# Antibody Fv design review: methylated-DNA--protein-cysteine methyltransferase

The target is methylated-DNA--protein-cysteine methyltransferase: MTPETSAPPLSPMQKIWHIVALIPEGRVASYGKIADYAGLPGRARYVSRALKQAPDSLALPWHRVINSQGKISFAKDTHPFQLQMSLLRSEGVQVNQGRIALSEYEWRPDMATLVLSMPF

Starting Fv, numbered sequentially along each chain: VH: QVQLVQSGAEVKKPGSSVKVSCKASGGTLTLDNASWVRQAPGQGLEYLGEVLNGNTITNYNKKFKGRVTITADKSTSTAYMELSSLRSEDTAVYYCARLDYYSITQTEGRAYWGQGTMVTVSS VL: DVVMTQSPLSLPVTLGQPASISCRSSQSLVDPLGDNLLNWFQQRPGQSPRRLIYKASNRASGVPDRFSGSGSGTDFTLKISRVEAEDVGVYYCMQGLRYPGTFGQGTKLEIK

Structure prediction before any mutation:
Amino acid sequence: MTPETSAPPLSPMQKIWHIVALIPEGRVASYGKIADYAGLPGRARYVSRALKQAPDSLALPWHRVINSQGKISFAKDTHPFQLQMSLLRSEGVQVNQGRIALSEYEWRPDMATLVLSMPF
Amino acid sequence: QVQLVQSGAEVKKPGSSVKVSCKASGGTLTLDNASWVRQAPGQGLEYLGEVLNGNTITNYNKKFKGRVTITADKSTSTAYMELSSLRSEDTAVYYCARLDYYSITQTEGRAYWGQGTMVTVSS
Amino acid sequence: DVVMTQSPLSLPVTLGQPASISCRSSQSLVDPLGDNLLNWFQQRPGQSPRRLIYKASNRASGVPDRFSGSGSGTDFTLKISRVEAEDVGVYYCMQGLRYPGTFGQGTKLEIK
């Protein structure tokens, strides 16, 4: 969280992008938790909106974002489901019928580290 | 410039097989995700299937299930489509493509298509 | 399979005039995040297809702004505000939500 320069504060959307970018390979985070970490409690739907507007150049690991029940949000017979499942599995995440065991794979960041990585 | 370059035209007899290759070149594009589409003369586009994340998942149009095999070779940035038990109605141009028709995040909307490979099945 | 139905299948147009192509899907193309996973492709004579529109209404990089897409759910439209000679070709809608991806029959645009 040590900023390189005196850059302006991140917008709410940029905070979400920053948090999502920090999700490690082999870990997942729910929309609600990402909102909490971005200082936007109760704004889980806004996380989805923010992801849709993220520039492709950020290469955000959107596949690491799941719902609070530990499930991929897409129906199993859809292309987005297949893609997200394959990307998670390639990172060593077990995906069983679209479900991920949060007890095993949920990202639990150290909050001091997280705060230090955020520009004001 | 990024290109998908396919193998050359083939003439085949009924009952035989064909394997078409597709190589990504001229950039950072990979074929870990690759789709195959065909077009019979004077006809529309028909989806055959895809490979996702370097062969981790293969999905085939059920019309061709059992006759089509799609693979990718990450080390050479090459995708392959093999169609077996060829029939005269399999005469078509076969395209490989990187369609990326789904992403949660905003994309530039790019889709990449090979130049097509004519496969003629005649006795 | 999701059936994609285009109309018209043949579209003669005078240069400089607008053109409109309709595409209907047998199932909703809205994903759980609210995106409509409908693509429009153009195939010029003798060429490979290229994407014009993704997610129903977004122009792909490098596509002129005279092309626009609209619609949601099951009904979609591609519009060309002023047809140019280079727009001759066949236009396909394609759904990318349900496996397998499926194409409409194509609409042949010609200059009359």

All structures and outcomes here are computed predictions, and none has been tested experimentally.

## CDR-L1 and target Phe74

Light-chain Leu33Phe is a large predicted improvement on the starting design. Leucine packs against target Phe74 and makes a backbone hydrogen bond to target Lys52. Phenylalanine keeps both and also reaches target Tyr31 and Ser48, probably because its broad ring covers more of this partly aromatic patch. This variant becomes the current lead.

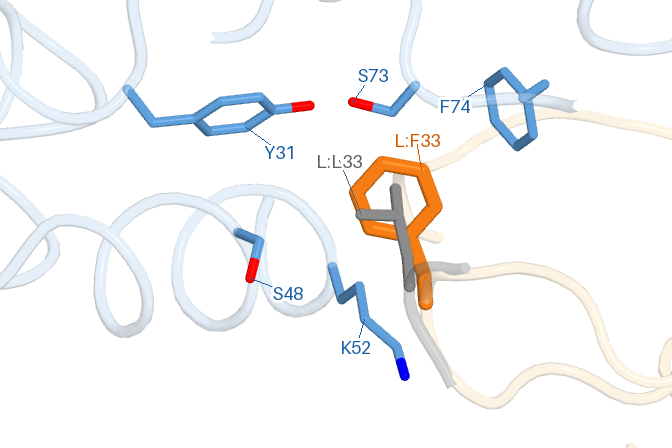
Light-chain Leu33Phe, with the old side chain gray, the new one orange, and target Tyr31, Ser48, Lys52, Ser73 and Phe74 blue. Dashes in these pictures mark polar contacts in a single prediction; the text counts only contacts that most of the models share.

## CDR-H2 and the helix bearing target Ser86

Once heavy-chain Leu52Gly + Asn53His is introduced, the predicted interaction weakens sharply. In the current lead, Leu52 rests against target His79 and Gln82, and Asn53 hydrogen-bonds to the backbone of target Ser86. The variant cannot be placed reliably on the target, so no new contacts explain the loss, and neither substitution can be singled out.

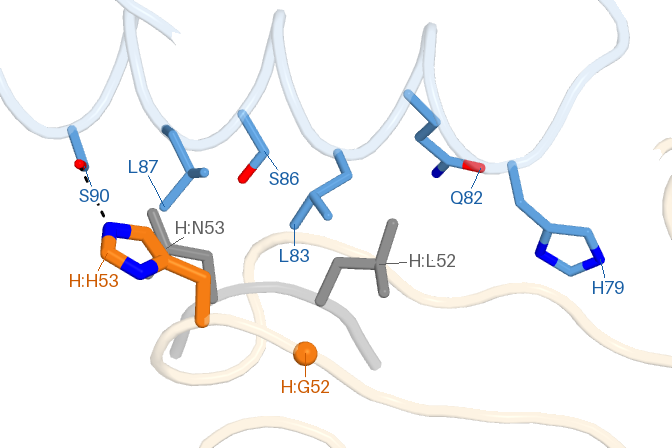
Heavy-chain Leu52Gly + Asn53His, with target His79, Gln82, Leu83, Ser86, Leu87 and Ser90.

## CDR-H3 near target Trp62 and Asp56

In the presence of heavy-chain Ile104Leu, modelled binding appears enhanced. Leucine retains isoleucine's contacts with target Leu51, Lys52 and Trp62 but gives up target Phe74, while heavy-chain Thr105 gains contact with that same tryptophan. Moving the branch farther from the backbone may let the loop settle better. The substitution is carried forward.

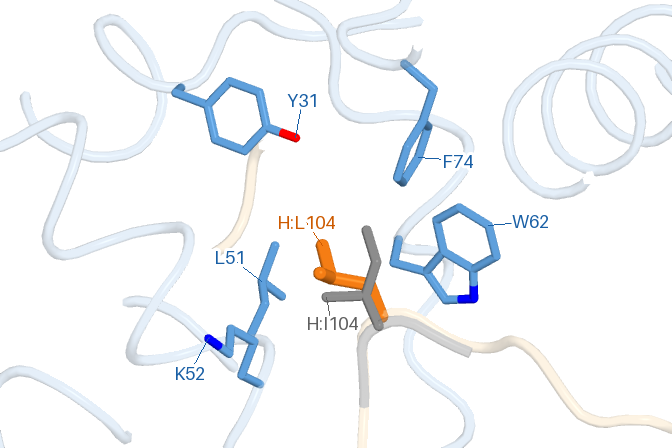
Heavy-chain Ile104Leu, with target Tyr31, Leu51, Lys52, Trp62 and Phe74.

With heavy-chain Thr107Arg, predicted binding weakens greatly. Threonine only grazes target Asp56, and arginine makes a backbone hydrogen bond to it but no salt bridge. Heavy-chain Thr105 loses its packing against target Ala54, and heavy-chain Gln106 its backbone bond there, suggesting that the long side chain unsettles the loop.

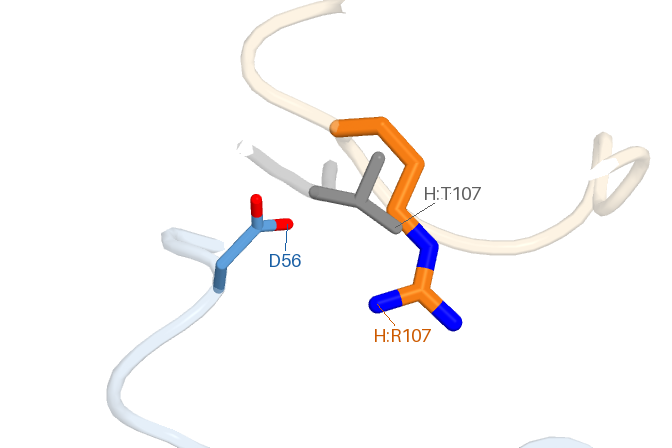
Heavy-chain Thr107Arg, with target Asp56.

## CDR-L3 and CDR-H2 around target His79 and Gln82

For light-chain Gly101Leu, the prediction is improved binding relative to the current lead. Glycine has no consistent target contact, and leucine merely brushes target His79. The benefit may be indirect: light-chain Tyr99 now lies against target Thr78 and Gln82 and hydrogen-bonds to target His79. This variant becomes the current lead.

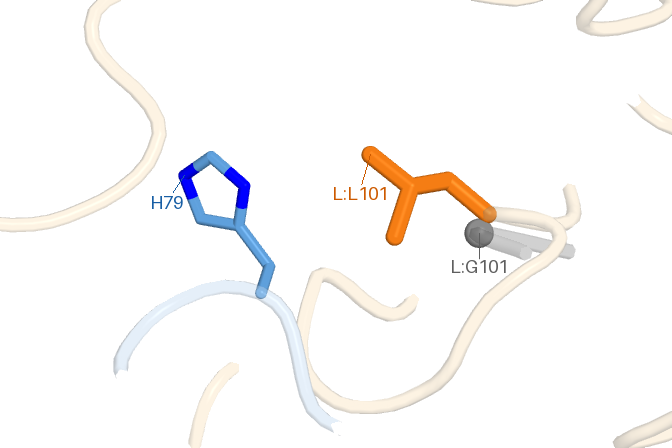
Light-chain Gly101Leu, with target His79.

As long as light-chain Tyr99Gly + Leu101Val is included, the binder is expected to fall far short of the current lead. Glycine gives up the tyrosine's packing and hydrogen bond, leaving only a glancing contact with target His79, which valine, like leucine, hardly reaches. Losing the ring is a plausible cause, though the two substitutions are not tested separately.

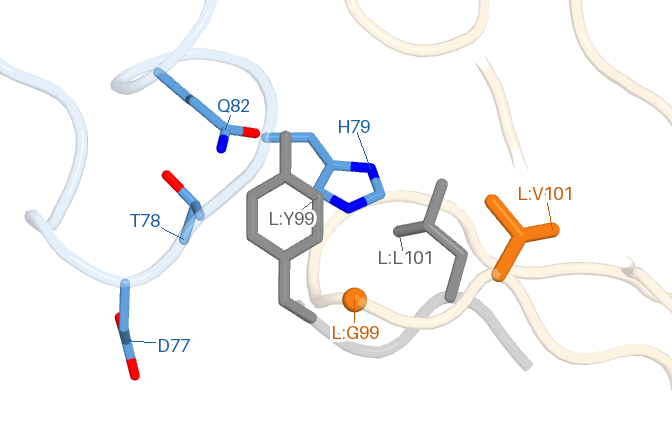
Light-chain Tyr99Gly + Leu101Val, with target Asp77, Thr78, His79 and Gln82.

Heavy-chain Ile57Val brings essentially no predicted change from the current lead. Valine, one carbon smaller, still meets target Gln82 and Ser86 but misses target Met85, so that contact seems dispensable. Isoleucine stays.

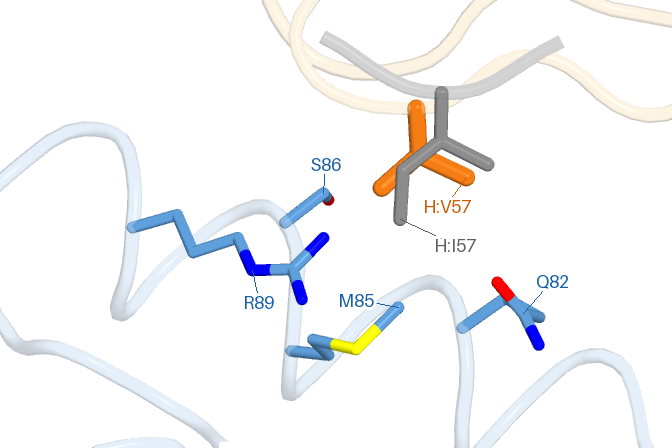
Heavy-chain Ile57Val, with target Gln82, Met85, Ser86 and Arg89.

## CDR-H3 and neighboring loops

Once heavy-chain Tyr101Leu + Leu104Pro is introduced, the modelled interaction persists at about the same strength. Leucine takes over tyrosine's packing against target His79. Proline keeps target Trp62 but loses target Leu51 and Lys52, while heavy-chain Leu52 picks up target Leu83. Gains and losses may cancel, and the pair is not adopted.

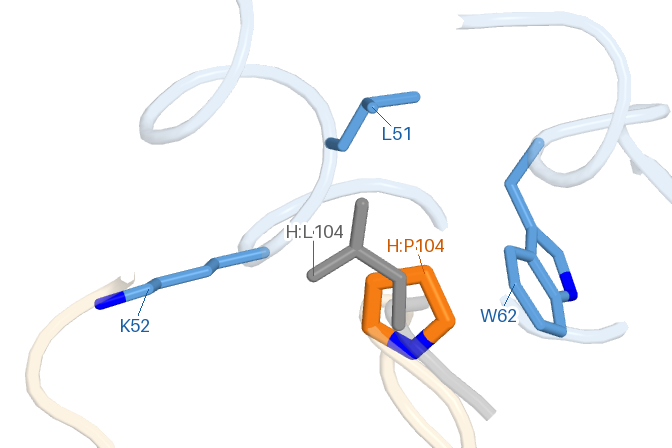
Heavy-chain Leu104Pro, with target Leu51, Lys52 and Trp62.

In the presence of heavy-chain Asn53Tyr + Gln106Asp, predicted binding appears greatly diminished. Tyrosine trades asparagine's contacts with target Ser86 for packing against target Leu87 and Ser90. Aspartate loses glutamine's packing against target Gln53 and Ala54, and the backbone hydrogen bond shifts from target Ala54 to Lys52. A negative charge near target Asp56 could be unfavorable, but either substitution may be responsible.

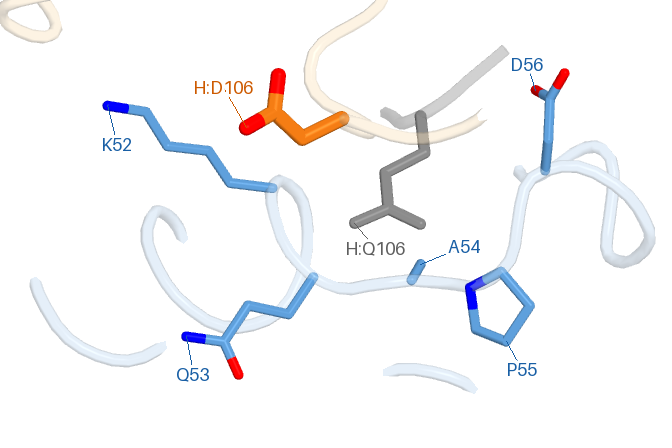
Heavy-chain Gln106Asp, with target Lys52, Gln53, Ala54, Pro55 and Asp56.

With heavy-chain Tyr102Asp, computed binding weakens. The tyrosine spans target Trp62, Phe74, Pro80 and Leu83, whereas aspartate contacts only the tryptophan. Its new hydrogen bond there apparently cannot repay the cost of putting a small, charged group on a broad hydrophobic surface.

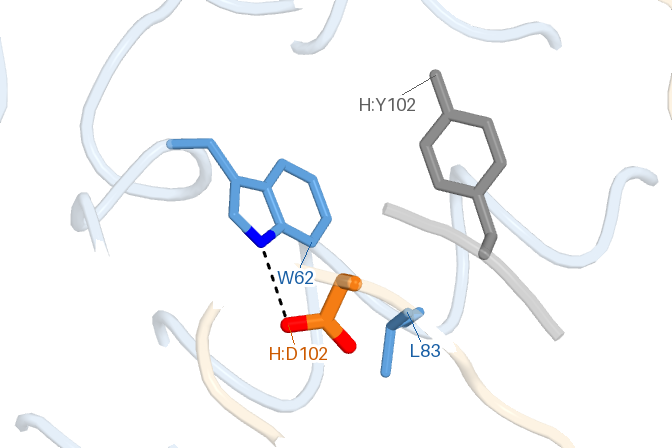
Heavy-chain Tyr102Asp, with target Trp62 and Leu83 and the old binder overlaid on the new pose.

For heavy-chain Leu104Asn, the prediction is much weaker binding than the current lead's. Asparagine abandons target Leu51, Lys52 and Trp62 and only skims target Ala59, Leu60 and His63. Heavy-chain Tyr102 also loses target Phe74 and Pro80. Isoleucine, leucine and proline all maintain contact with target Trp62, which suggests that this position needs a nonpolar side chain.

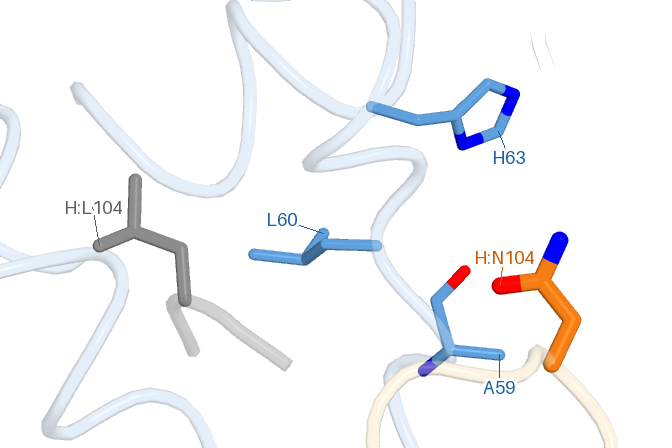
Heavy-chain Leu104Asn, with target Ala59, Leu60 and His63 and the old binder overlaid on the new pose.

As long as heavy-chain Thr105Ser is included, the binder is predicted to trail the current lead by a wide margin. Threonine sits against target Ala54 and Trp62, while serine makes only faint contacts. Heavy-chain Gln106 also loses its hold on target Gln53 and Ala54, so threonine's methyl group may help seat this whole stretch.

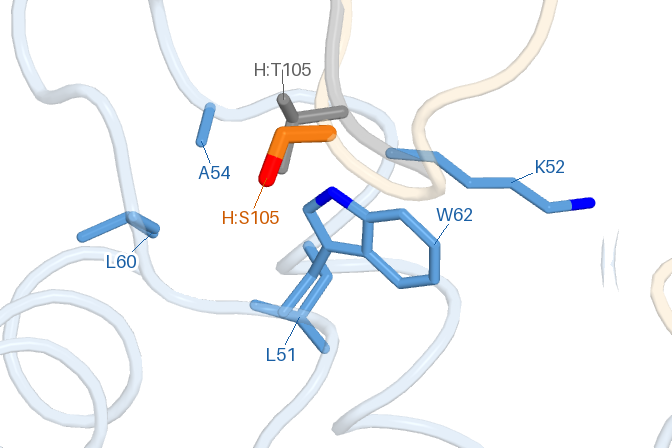
Heavy-chain Thr105Ser, with target Leu51, Lys52, Ala54, Leu60 and Trp62.

Light-chain Gly96Ile is a large predicted regression from the current lead. Both residues make only marginal contact with target His79 and Pro80, so direct contacts do not explain it. The added bulk may displace CDR-H3, where heavy-chain Tyr102 loses target Leu83 and heavy-chain Ser103 loses its hydrogen bond to target Trp62.

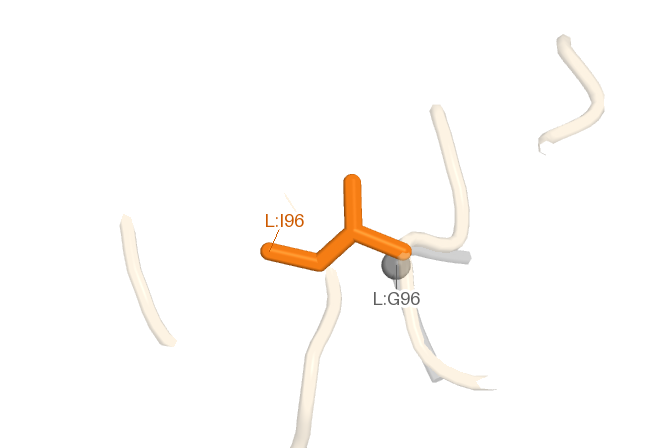
Light-chain Gly96Ile, with no target residue near enough to be drawn.

Once heavy-chain Thr107Ser is introduced, the predicted interaction is essentially unaltered. Serine, like threonine, just grazes target Asp56, so this peripheral position seems to accept either small polar residue. Threonine is retained.

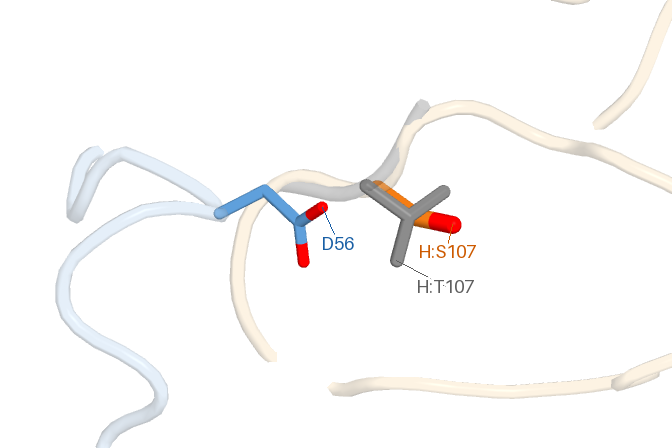
Heavy-chain Thr107Ser, with target Asp56.

In the presence of heavy-chain Thr105Val, modelled binding appears severely diminished. Valine resembles threonine in shape, yet loses target Ala54 and Trp62 and finds no stable replacement. Heavy-chain Tyr102, Ser103 and Leu104 shed contacts too. Together with the serine result, this suggests that both the hydroxyl and the methyl of threonine matter.

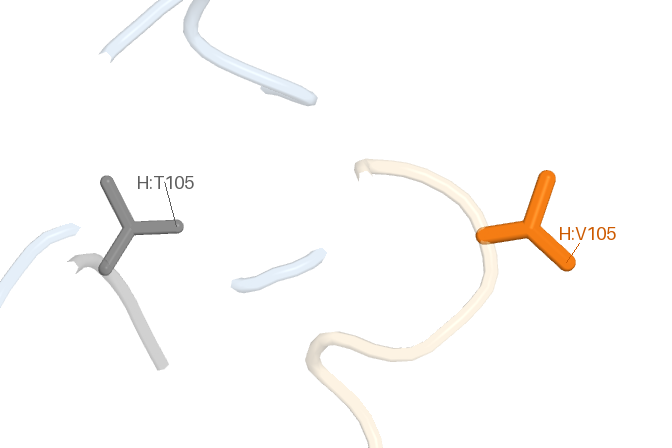
Heavy-chain Thr105Val, with the old binder overlaid on the new pose and no target residue near enough to be drawn.

## The heavy chain along target His79 to Ser90

With heavy-chain Asn53Met + Tyr101Leu, predicted binding improves. Methionine gives up asparagine's hydrogen bond to the backbone of target Ser86 but lies along target Ser86, Leu87 and Ser90, where a flexible nonpolar chain may fit the helix well. Leucine preserves the contact with target His79. Tyr101Leu also appears in the earlier neutral pair, but neither substitution is tested alone, so the credit stays with the combination. Both are carried forward.

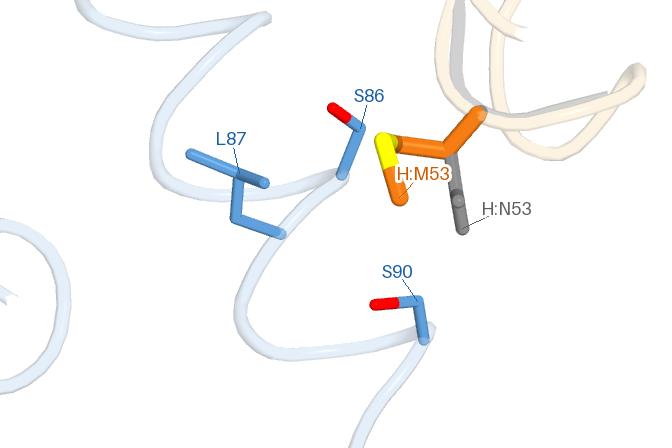
Heavy-chain Asn53Met, with target Ser86, Leu87 and Ser90.

## The whole interface

The best design combines light-chain Leu33Phe + Gly101Leu with heavy-chain Asn53Met + Tyr101Leu + Ile104Leu, and is predicted to bind far better than the start, with a confidently modelled interface.

Final sequence: VH: QVQLVQSGAEVKKPGSSVKVSCKASGGTLTLDNASWVRQAPGQGLEYLGEVLMGNTITNYNKKFKGRVTITADKSTSTAYMELSSLRSEDTAVYYCARLDLYSLTQTEGRAYWGQGTMVTVSS VL: DVVMTQSPLSLPVTLGQPASISCRSSQSLVDPFGDNLLNWFQQRPGQSPRRLIYKASNRASGVPDRFSGSGSGTDFTLKISRVEAEDVGVYYCMQGLRYPLTFGQGTKLEIK

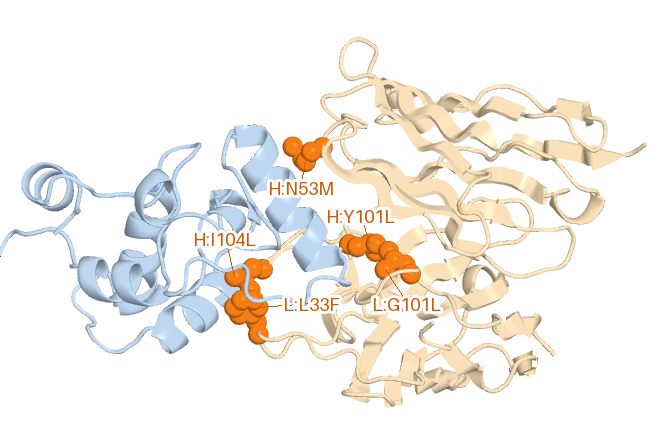
The final complex, with the target pale blue, the binder pale orange, and side chains that differ from the start as orange spheres.

The predictions favor nonpolar coverage around target Trp62 and Phe74: aromatic rings at light-chain 33 and heavy-chain 102, leucine at heavy-chain 104, and specifically threonine at heavy-chain 105. Near target His79, they favor light-chain Leu101 together with Tyr99. Farther along that helix, the best design presents heavy-chain Leu52 and Met53, and either isoleucine or valine serves at heavy-chain 57.

They disfavor short polar or charged residues at heavy-chain 102 and 104, bulk at light-chain 96, and arginine at heavy-chain 107. Heavy-chain Leu52 and Gln106 and light-chain Tyr99 also look worth preserving, although that evidence comes from paired substitutions.